Designing a minibinder against a DUF2948 domain-containing protein

This site on a DUF2948 domain-containing protein posed a problem of mixed chemistry. Aromatic and aliphatic side chains lay among many carboxylates, so a binder had to cover greasy surface without stranding charges away from water.

Target sequence: MPKGLKLYAAEVEDAEILSAALEGMITSPGEMSFHKSSRAFTIMGSRFMWEAINDDKSPTDSWYRIRSGLHFGDVMAVKANGISQNTPTEALELLSMSANVTTDSEAEIRLNFAGGGALLLKAECINLTLTDTGDAWQTERKPQHEETNSPSDQDKE

Starting binder, 66 residues long: SNNSRYNLLTKAEKLKKNKDRMDVLLKYIAFQKKHGGGADAEAKIAFFKRLYAPVKAKYDEALASN

Computed backbone of the complex, before any changes:
């Protein structure tokens, strides 16, 4: 069984590496929480382990998921667009994360979800930790998502 | 900016952070080579290779510091 990751992001440039780790992570509105008094935003979910390689002696290919937490520190505000807070168990697929410095002492972190939903976090700085927890489990499905303008992009004529 | 949290890290923390990033990038590349297909996998491999060099440079810089 593959072991989980713990990755810390301390600057904007780190966002792309963590974004790659998060592609295809499944969460829901009920697994997100903004703790204003501690200035923290958290997301729990099921992360696809893009870093896990089968043992060469394994008779079958295996894909793995693991329970993962994202902790965004120094968060001043959170805005949601196109995410229904009335359906806390609705599955949301995270596609990408980006970060930008907006002022001398502020940053903006954007999370993009399948279907067009987004979260926008205002933060004093990039202070983000990805922590996997518990045991990984096998899955038969690799995330298959590609930004396209057409459903047949992979089979273009 | 001077308020980047990277600059607040100790030498040991910088080494660990950058080493972890290098290790995961190599694993991402290996995953796409073994399990990926087509233009998407090739684009991801190229992207991860481009990210690796700056991370290694930061690791080497931290190793040489102090």
């Amino acid at each position: 069984m593959p072991k989980g990751l713990k990755l810390y992001a301390a600057e904007v440039e780190d966002a792309e590496i963590l974004s790659a780790a998060l592609e295809g992570m499944i969460t829901s509105p009920g697994e997100m929480s903004f703790h204003k008094s501690s200035r923290a935003f958290t997301i729990m979910g099921s992360r696809f382990m893009w870093e896990a390689i089968n043992d060469d002696k394994s008779p079958t290919d295996s894909w793995y998921r693991i329970r993962s937490g994202l902790h965004f520190g120094d968060v001043m505000a959170v805005k949601a667009n196109g995410i229904s807070q009335n359906t806390p168990t609705e599955a949301l697929e995270l596609l990408s994360m980006s970060a930008n410095v907006t002022t001398d002492s502020e940053a903006e972190i954007r999370l993009n979800f399948a279907g067009g939903g987004a979260l926008l976090l205002k933060a004093e700085c990039i202070n983000l930790t990805l922590t996997d927890t518990g045991d990984a489990w096998q899955t038969e499905r690799k995330p298959q998502h590609e930004e396209t303008n057409s459903p047949s992009d992979q089979d273009k004529e | 900016s001077n308020n980047s949290r990277y600059n607040l890290l100790t030498k040991a923390e910088k080494l660990k952070k950058n080493k972890d990033r290098m290790d995961v990038l190599l694993k991402y590349i290996a995953f796409q080579k073994k399990h990926g297909g087509g233009a998407d996998a090739e684009a991801k491999i190229a992207f991860f290779k481009r990210l690796y060099a700056p991370v290694k440079a930061k690791y080497d810089e931290a190793l040489a510091s102090n």

All structures and outcomes here were computed rather than measured, and real binding may differ. Each mutant was compared with the working design, the best binder up to that point. Swaps always refer to the binder.

1. Leu25→Val/Asp40→Pro made predicted affinity fall sharply. In helix 1, Leu25 had rested against target Ile17, while Asp40 in helix 2 had no lasting contact. The mutant could not be placed reliably. Shortened packing or a helix strained by proline could have been responsible.

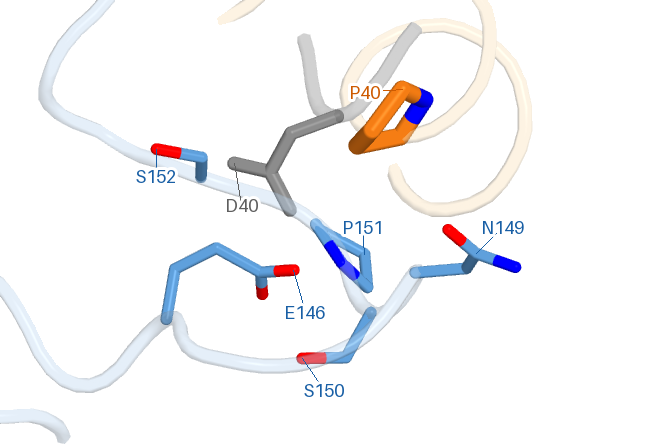
Asp40→Pro, with the old side chain in gray, the new in orange, and target residues including Glu146 and Pro151 in blue. Dashes in these pictures mark polar contacts in a single prediction; the description keeps to bonds found in a majority of the models.

2. With Ser1→Phe/Lys27→Thr, predicted affinity fell steeply. Terminal Ser1 had no steady partner, whereas Lys27 in helix 1 had lain against target Glu51. No dependable complex emerged, possibly because threonine lacks lysine's reach and charge.

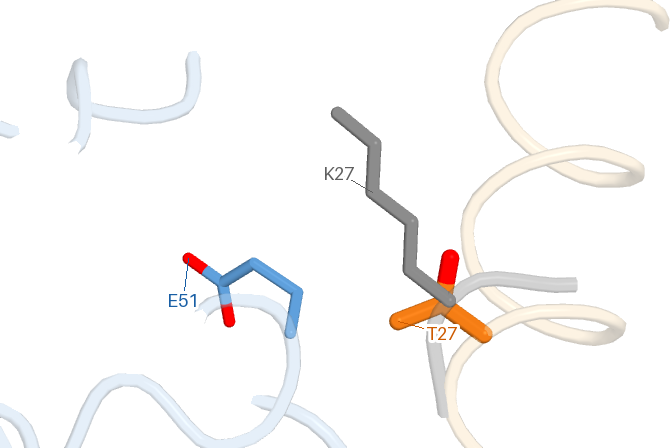
Lys27→Thr beside target Glu51.

3. Tyr28→Leu/Pro54→Arg gave a large rise in predicted affinity and became the working design. In helix 1, Leu28 kept tyrosine's packing against target Trp50 and Glu51 but gave up Ala20 and Ala21, including a hydrogen bond to the latter's backbone. Arg54 formed a salt bridge to target Glu16, where proline had offered no steady contact. Better fit, charge pairing or a more regular helix 2 may each have helped.

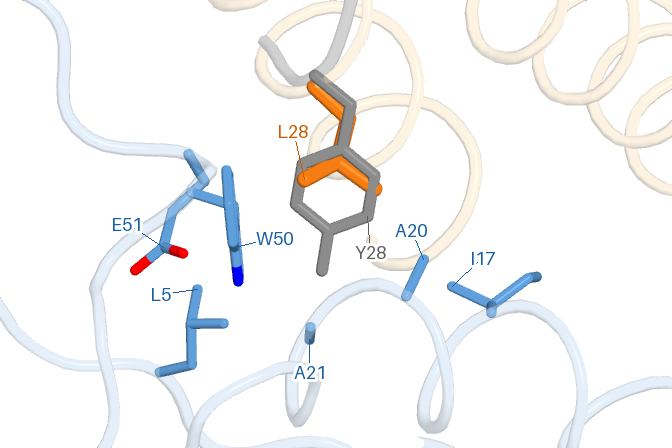
Tyr28→Leu among target Ala20, Ala21, Trp50 and Glu51.

4. Arg5→Met/Val24→Ile left predicted affinity about level. In the binder's opening loop, Met5 lost the salt bridge to target Asp74 but preserved the packing and the backbone hydrogen bond with Ala10. Ile24 touched target Leu5 and Glu51 instead of Leu7. New polar contacts elsewhere may have compensated for the lost bridge.

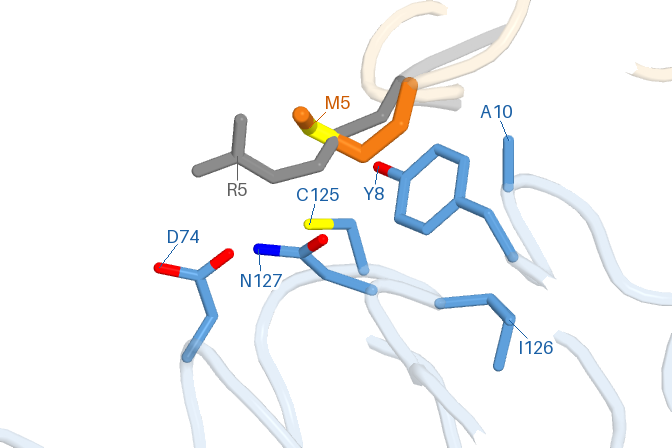
Arg5→Met near target Ala10, Asp74 and Cys125.

5. After Leu25→Phe/Lys27→Tyr, predicted affinity fell heavily. The original side chains had met target Ile17 and Glu51, respectively. Aromatic rings may have crowded this face of helix 1, but there was no trustworthy pose to confirm it.

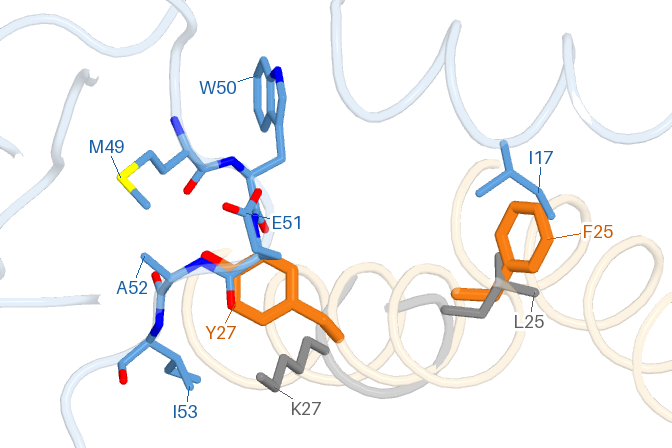
Leu25→Phe/Lys27→Tyr laid onto the working design's pose, with target Ile17 and Glu51.

6. Leu28→Val/Phe48→Ser brought a large fall in predicted affinity. Leu28 had covered target Trp50 and Glu51, and binder Phe48 had covered target Ala20. Both swaps removed nonpolar surface, a plausible reason why the mutant's placement became uncertain.

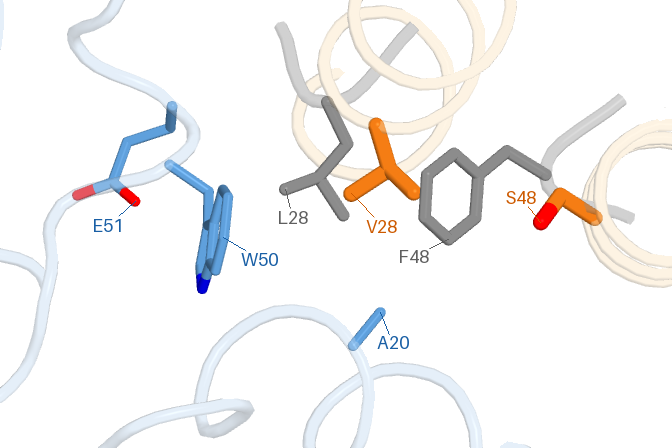
Leu28→Val/Phe48→Ser with target Ala20, Trp50 and Glu51.

7. For Leu28→Lys/Lys58→Met, predicted affinity fell far. Lys28 still touched target Trp50 and now paired with Glu23, while Met58 lost the bridge to target Glu11. The binder shifted, and its Tyr6 and Lys17 also let go of Glu11. The new contacts apparently could not repay these losses or the cost of a charge on a nonpolar patch.

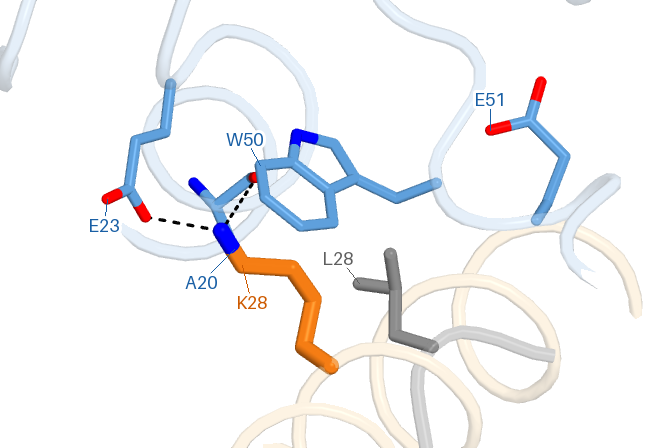
Leu28→Lys among target Ala20, Glu23 and Trp50.

8. Phe47→Arg/Leu51→Tyr scarcely moved predicted affinity. Both helix 2 positions had leaned on target Glu16. Arg47 lost that contact, while Tyr51 kept it and also reached target Ile17, perhaps an even trade.

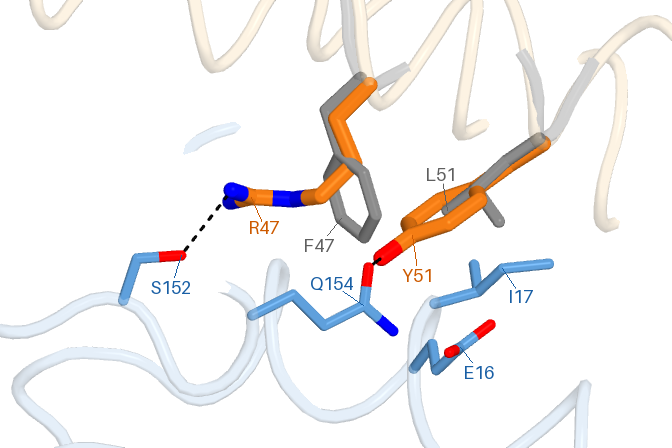
Phe47→Arg/Leu51→Tyr near target Glu16 and Ile17.

9. With Phe31→Asp/Arg54→Lys, predicted affinity fell drastically, and no reliable pose remained. In helix 1, Phe31 had nestled among target Phe48, Trp50, Trp63 and Lys142, while Arg54 had paired with target Glu16. Lysine conserves that charge, so a carboxylate in the aromatic cluster seemed the likelier cause, though it was not tested alone.

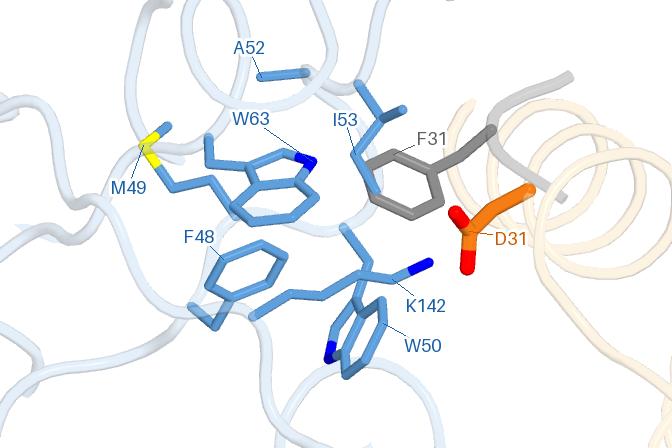
Phe31→Asp among target Phe48, Trp50, Trp63 and Lys142.

10. Arg21→Asp/Phe47→Lys made predicted affinity rise, and both swaps entered the working design. In helix 1, Asp21 still touched target Ile17 but replaced a salt bridge to Asp14 with a like-charge approach, and Lys47 only grazed target Glu16. These contacts did not explain the gain, though rearrangement nearby might. Binder Lys17 left target Glu11 and took over Arg21's hydrogen bond to the target Tyr8 backbone. Binder Arg50 paired with target Glu16, and Arg54 moved to target Glu11.

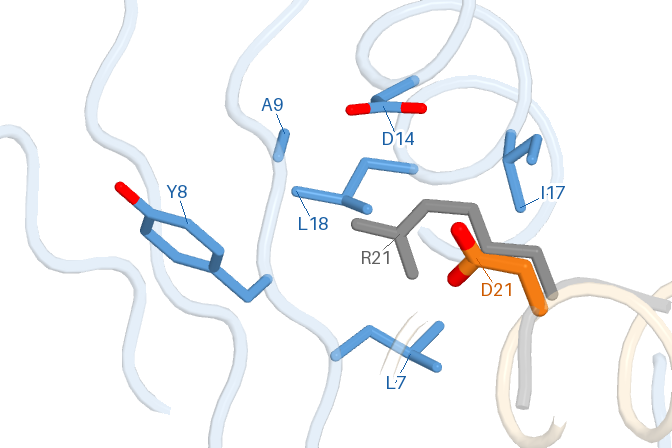
Arg21→Asp near target Tyr8, Asp14 and Ile17.

11. Asn3→Ala/Arg54→Asn held predicted affinity roughly steady. Loop residue 3 exchanged target Ser105 for Val101 and a backbone hydrogen bond with Ile126. Asn54 lost the bridges to target Glu11 and Glu13 but hydrogen-bonded to Glu13, suggesting that a charge was optional here.

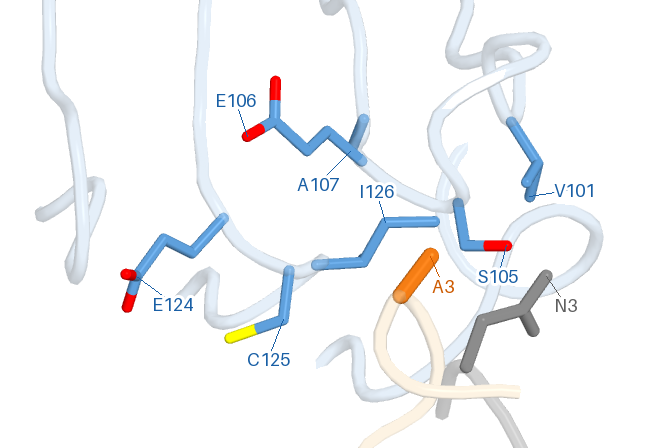
Asn3→Ala near target Val101, Ser105 and Ile126.

12. After Asn3→Asp/Val24→Ala, predicted affinity was much the same. Asp3 left target Ser105, and Ala24 kept target Leu7 while losing Leu5. Neither lost contact appeared essential.

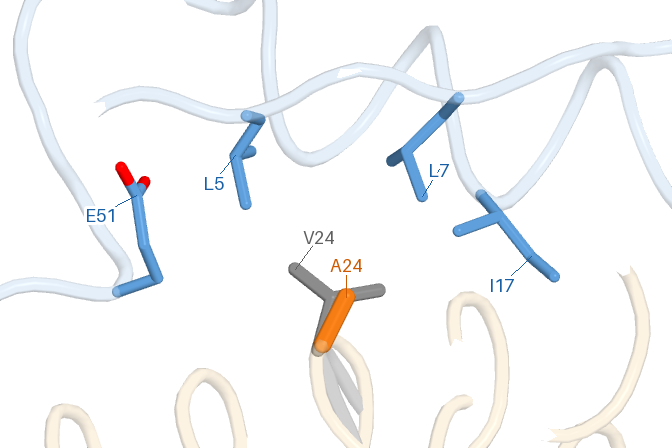
Val24→Ala beside target Leu5 and Leu7.

13. Arg5→Asn/Ala30→Met made little difference to predicted affinity. Asn5 gave up the bridge to target Asp74 for a hydrogen bond to the Ile126 backbone. Met30 touched target Ile53 as alanine had, so its extra length seemed to add little.

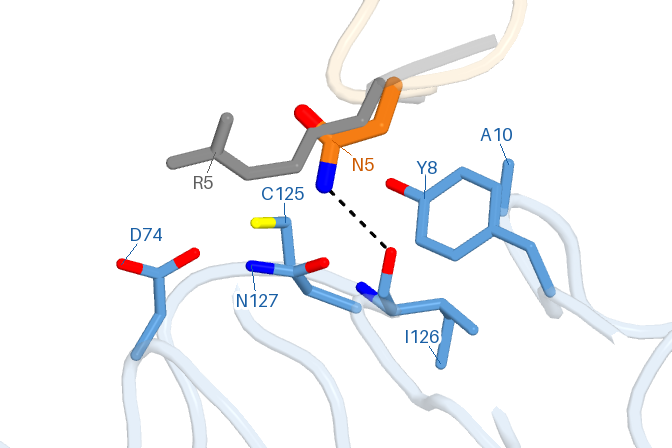
Arg5→Asn near target Ala10, Asp74 and Ile126.

14. Lys17→Leu/Lys44→Tyr produced a steep fall in predicted affinity. Leu17 still touched target Tyr8 but could neither hydrogen-bond to its backbone nor pair with Asp14. In helix 2, Tyr44 traded a bridge to target Glu23 for packing against Ala20 and Trp50. The binder shifted, and its Leu28, Ala30 and Phe31 lost nonpolar contacts. A missing polar anchor or an intruding ring could have displaced it.

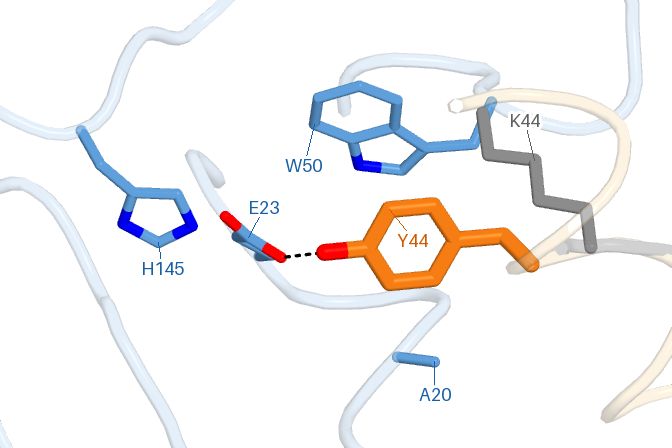
Lys44→Tyr, with the earlier binder laid onto the mutant's pose, near target Ala20, Glu23 and Trp50.

15. With Gln32→Arg/Arg50→His, predicted affinity stayed about level. Where glutamine had only brushed target Trp50, Arg32 lay against it and paired with Glu23. His50 lost the bridge to target Glu16, but binder Lys47 took it over, probably cushioning the change.

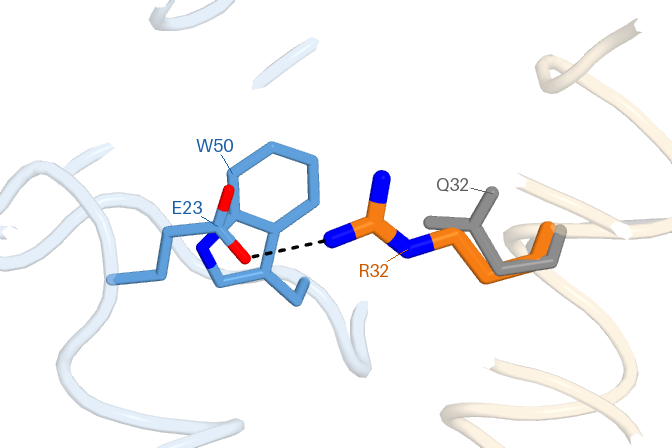
Gln32→Arg beside target Glu23 and Trp50.

16. Asn3→Val/Lys44→His left predicted affinity essentially unchanged. Val3 moved from target Ser105 to Val101, Glu106 and Ala107, adding a backbone hydrogen bond with Ile126. His44 hardly reached target Glu23, so that salt bridge seemed dispensable, or was offset by the loop.

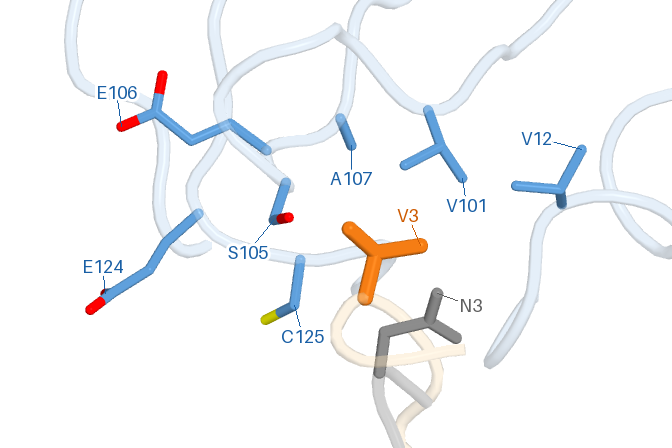
Asn3→Val near target Val101, Glu106 and Ala107.

17. For Tyr6→Lys/Lys44→Tyr, predicted affinity fell sharply. Position 6 lost its packing against target Glu11, and position 44 its bridge to target Glu23. The pose moved, separating binder Arg5 from target Asp74 and Cys125. Both Tyr44 mutants had shifted while histidine was tolerated, which cast suspicion on the larger ring, although each carried another swap.

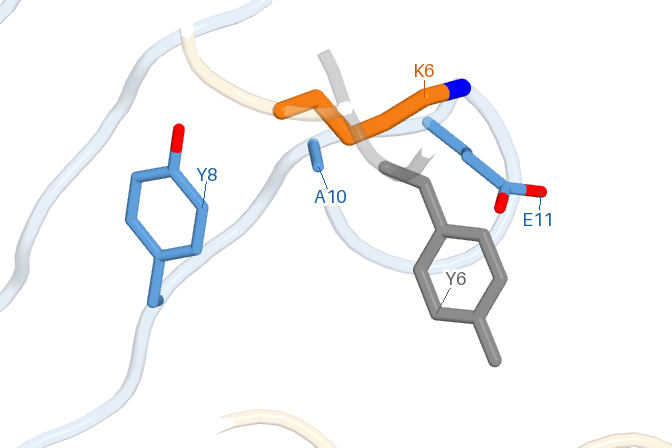
Tyr6→Lys near target Tyr8, Ala10 and Glu11.

18. Asn3→Tyr/Ala30→Lys had no clear effect on predicted affinity. Tyr3 left target Ser105 and merely skimmed Cys125, while Lys30 maintained contact with target Ile53. Both positions appeared to have room for larger side chains.

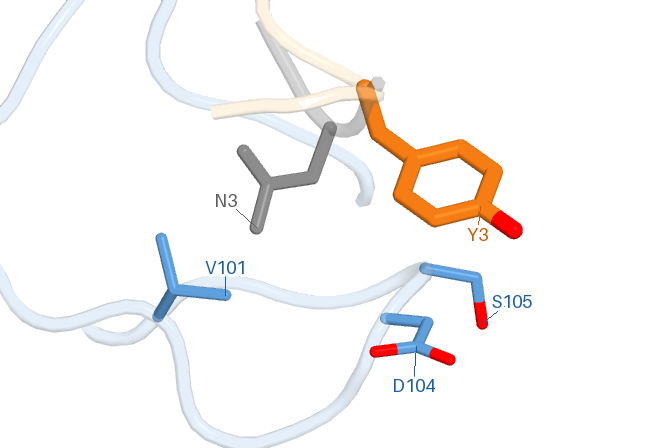
Asn3→Tyr near target Val101, Asp104 and Ser105.

19. After Ala30→Ser/Arg54→Met, predicted affinity hardly changed. Ser30 still met target Ile53, and Met54 lay against target Glu13 without arginine's salt bridges. Binder Lys58 gained a bridge to that glutamate, perhaps making up the difference.

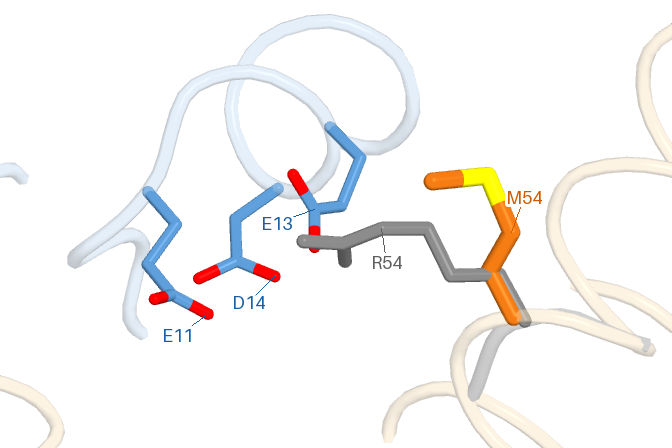
Arg54→Met near target Glu11, Glu13 and Asp14.

The best design overall was mutant 10, which carried Arg21→Asp/Tyr28→Leu/Phe47→Lys/Pro54→Arg and had a far higher predicted affinity than the start.

Final sequence: SNNSRYNLLTKAEKLKKNKDDMDVLLKLIAFQKKHGGGADAEAKIAKFKRLYARVKAKYDEALASN

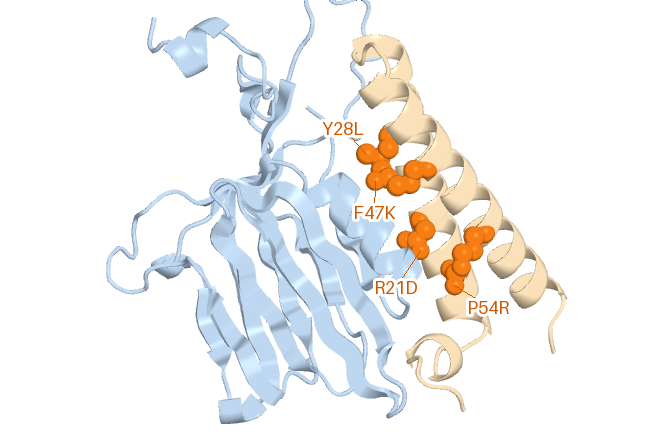
The final complex, with the target pale blue, the binder pale orange and side chains differing from the start as orange spheres.

Because swaps came in pairs, the preferences of single positions remained inferences. The predictions favored a nonpolar center on the binder: aromatic Phe31 in the target's cluster of rings, medium-sized Leu28 against target Trp50, Leu25 against target Ile17, and Phe48 over target Ala20. Around it they favored long, basic side chains, with Lys17 at target Tyr8 and Asp14, Lys27 at target Glu51, and Arg50, Arg54 and Lys58 facing the target's Glu11, Glu13 and Glu16. Individual salt bridges were often replaceable, and Asp21 showed that charge matching alone was an incomplete guide.

Binder positions 3, 5, 24 and 30 accepted varied side chains, and position 54 tolerated asparagine or methionine as well as arginine. The predictions argued against charge at 28 or 31, shrinking Leu28 and Phe48 together, resizing Leu25, replacing Lys17 or Lys27, tyrosine at 44, and proline within helix 2.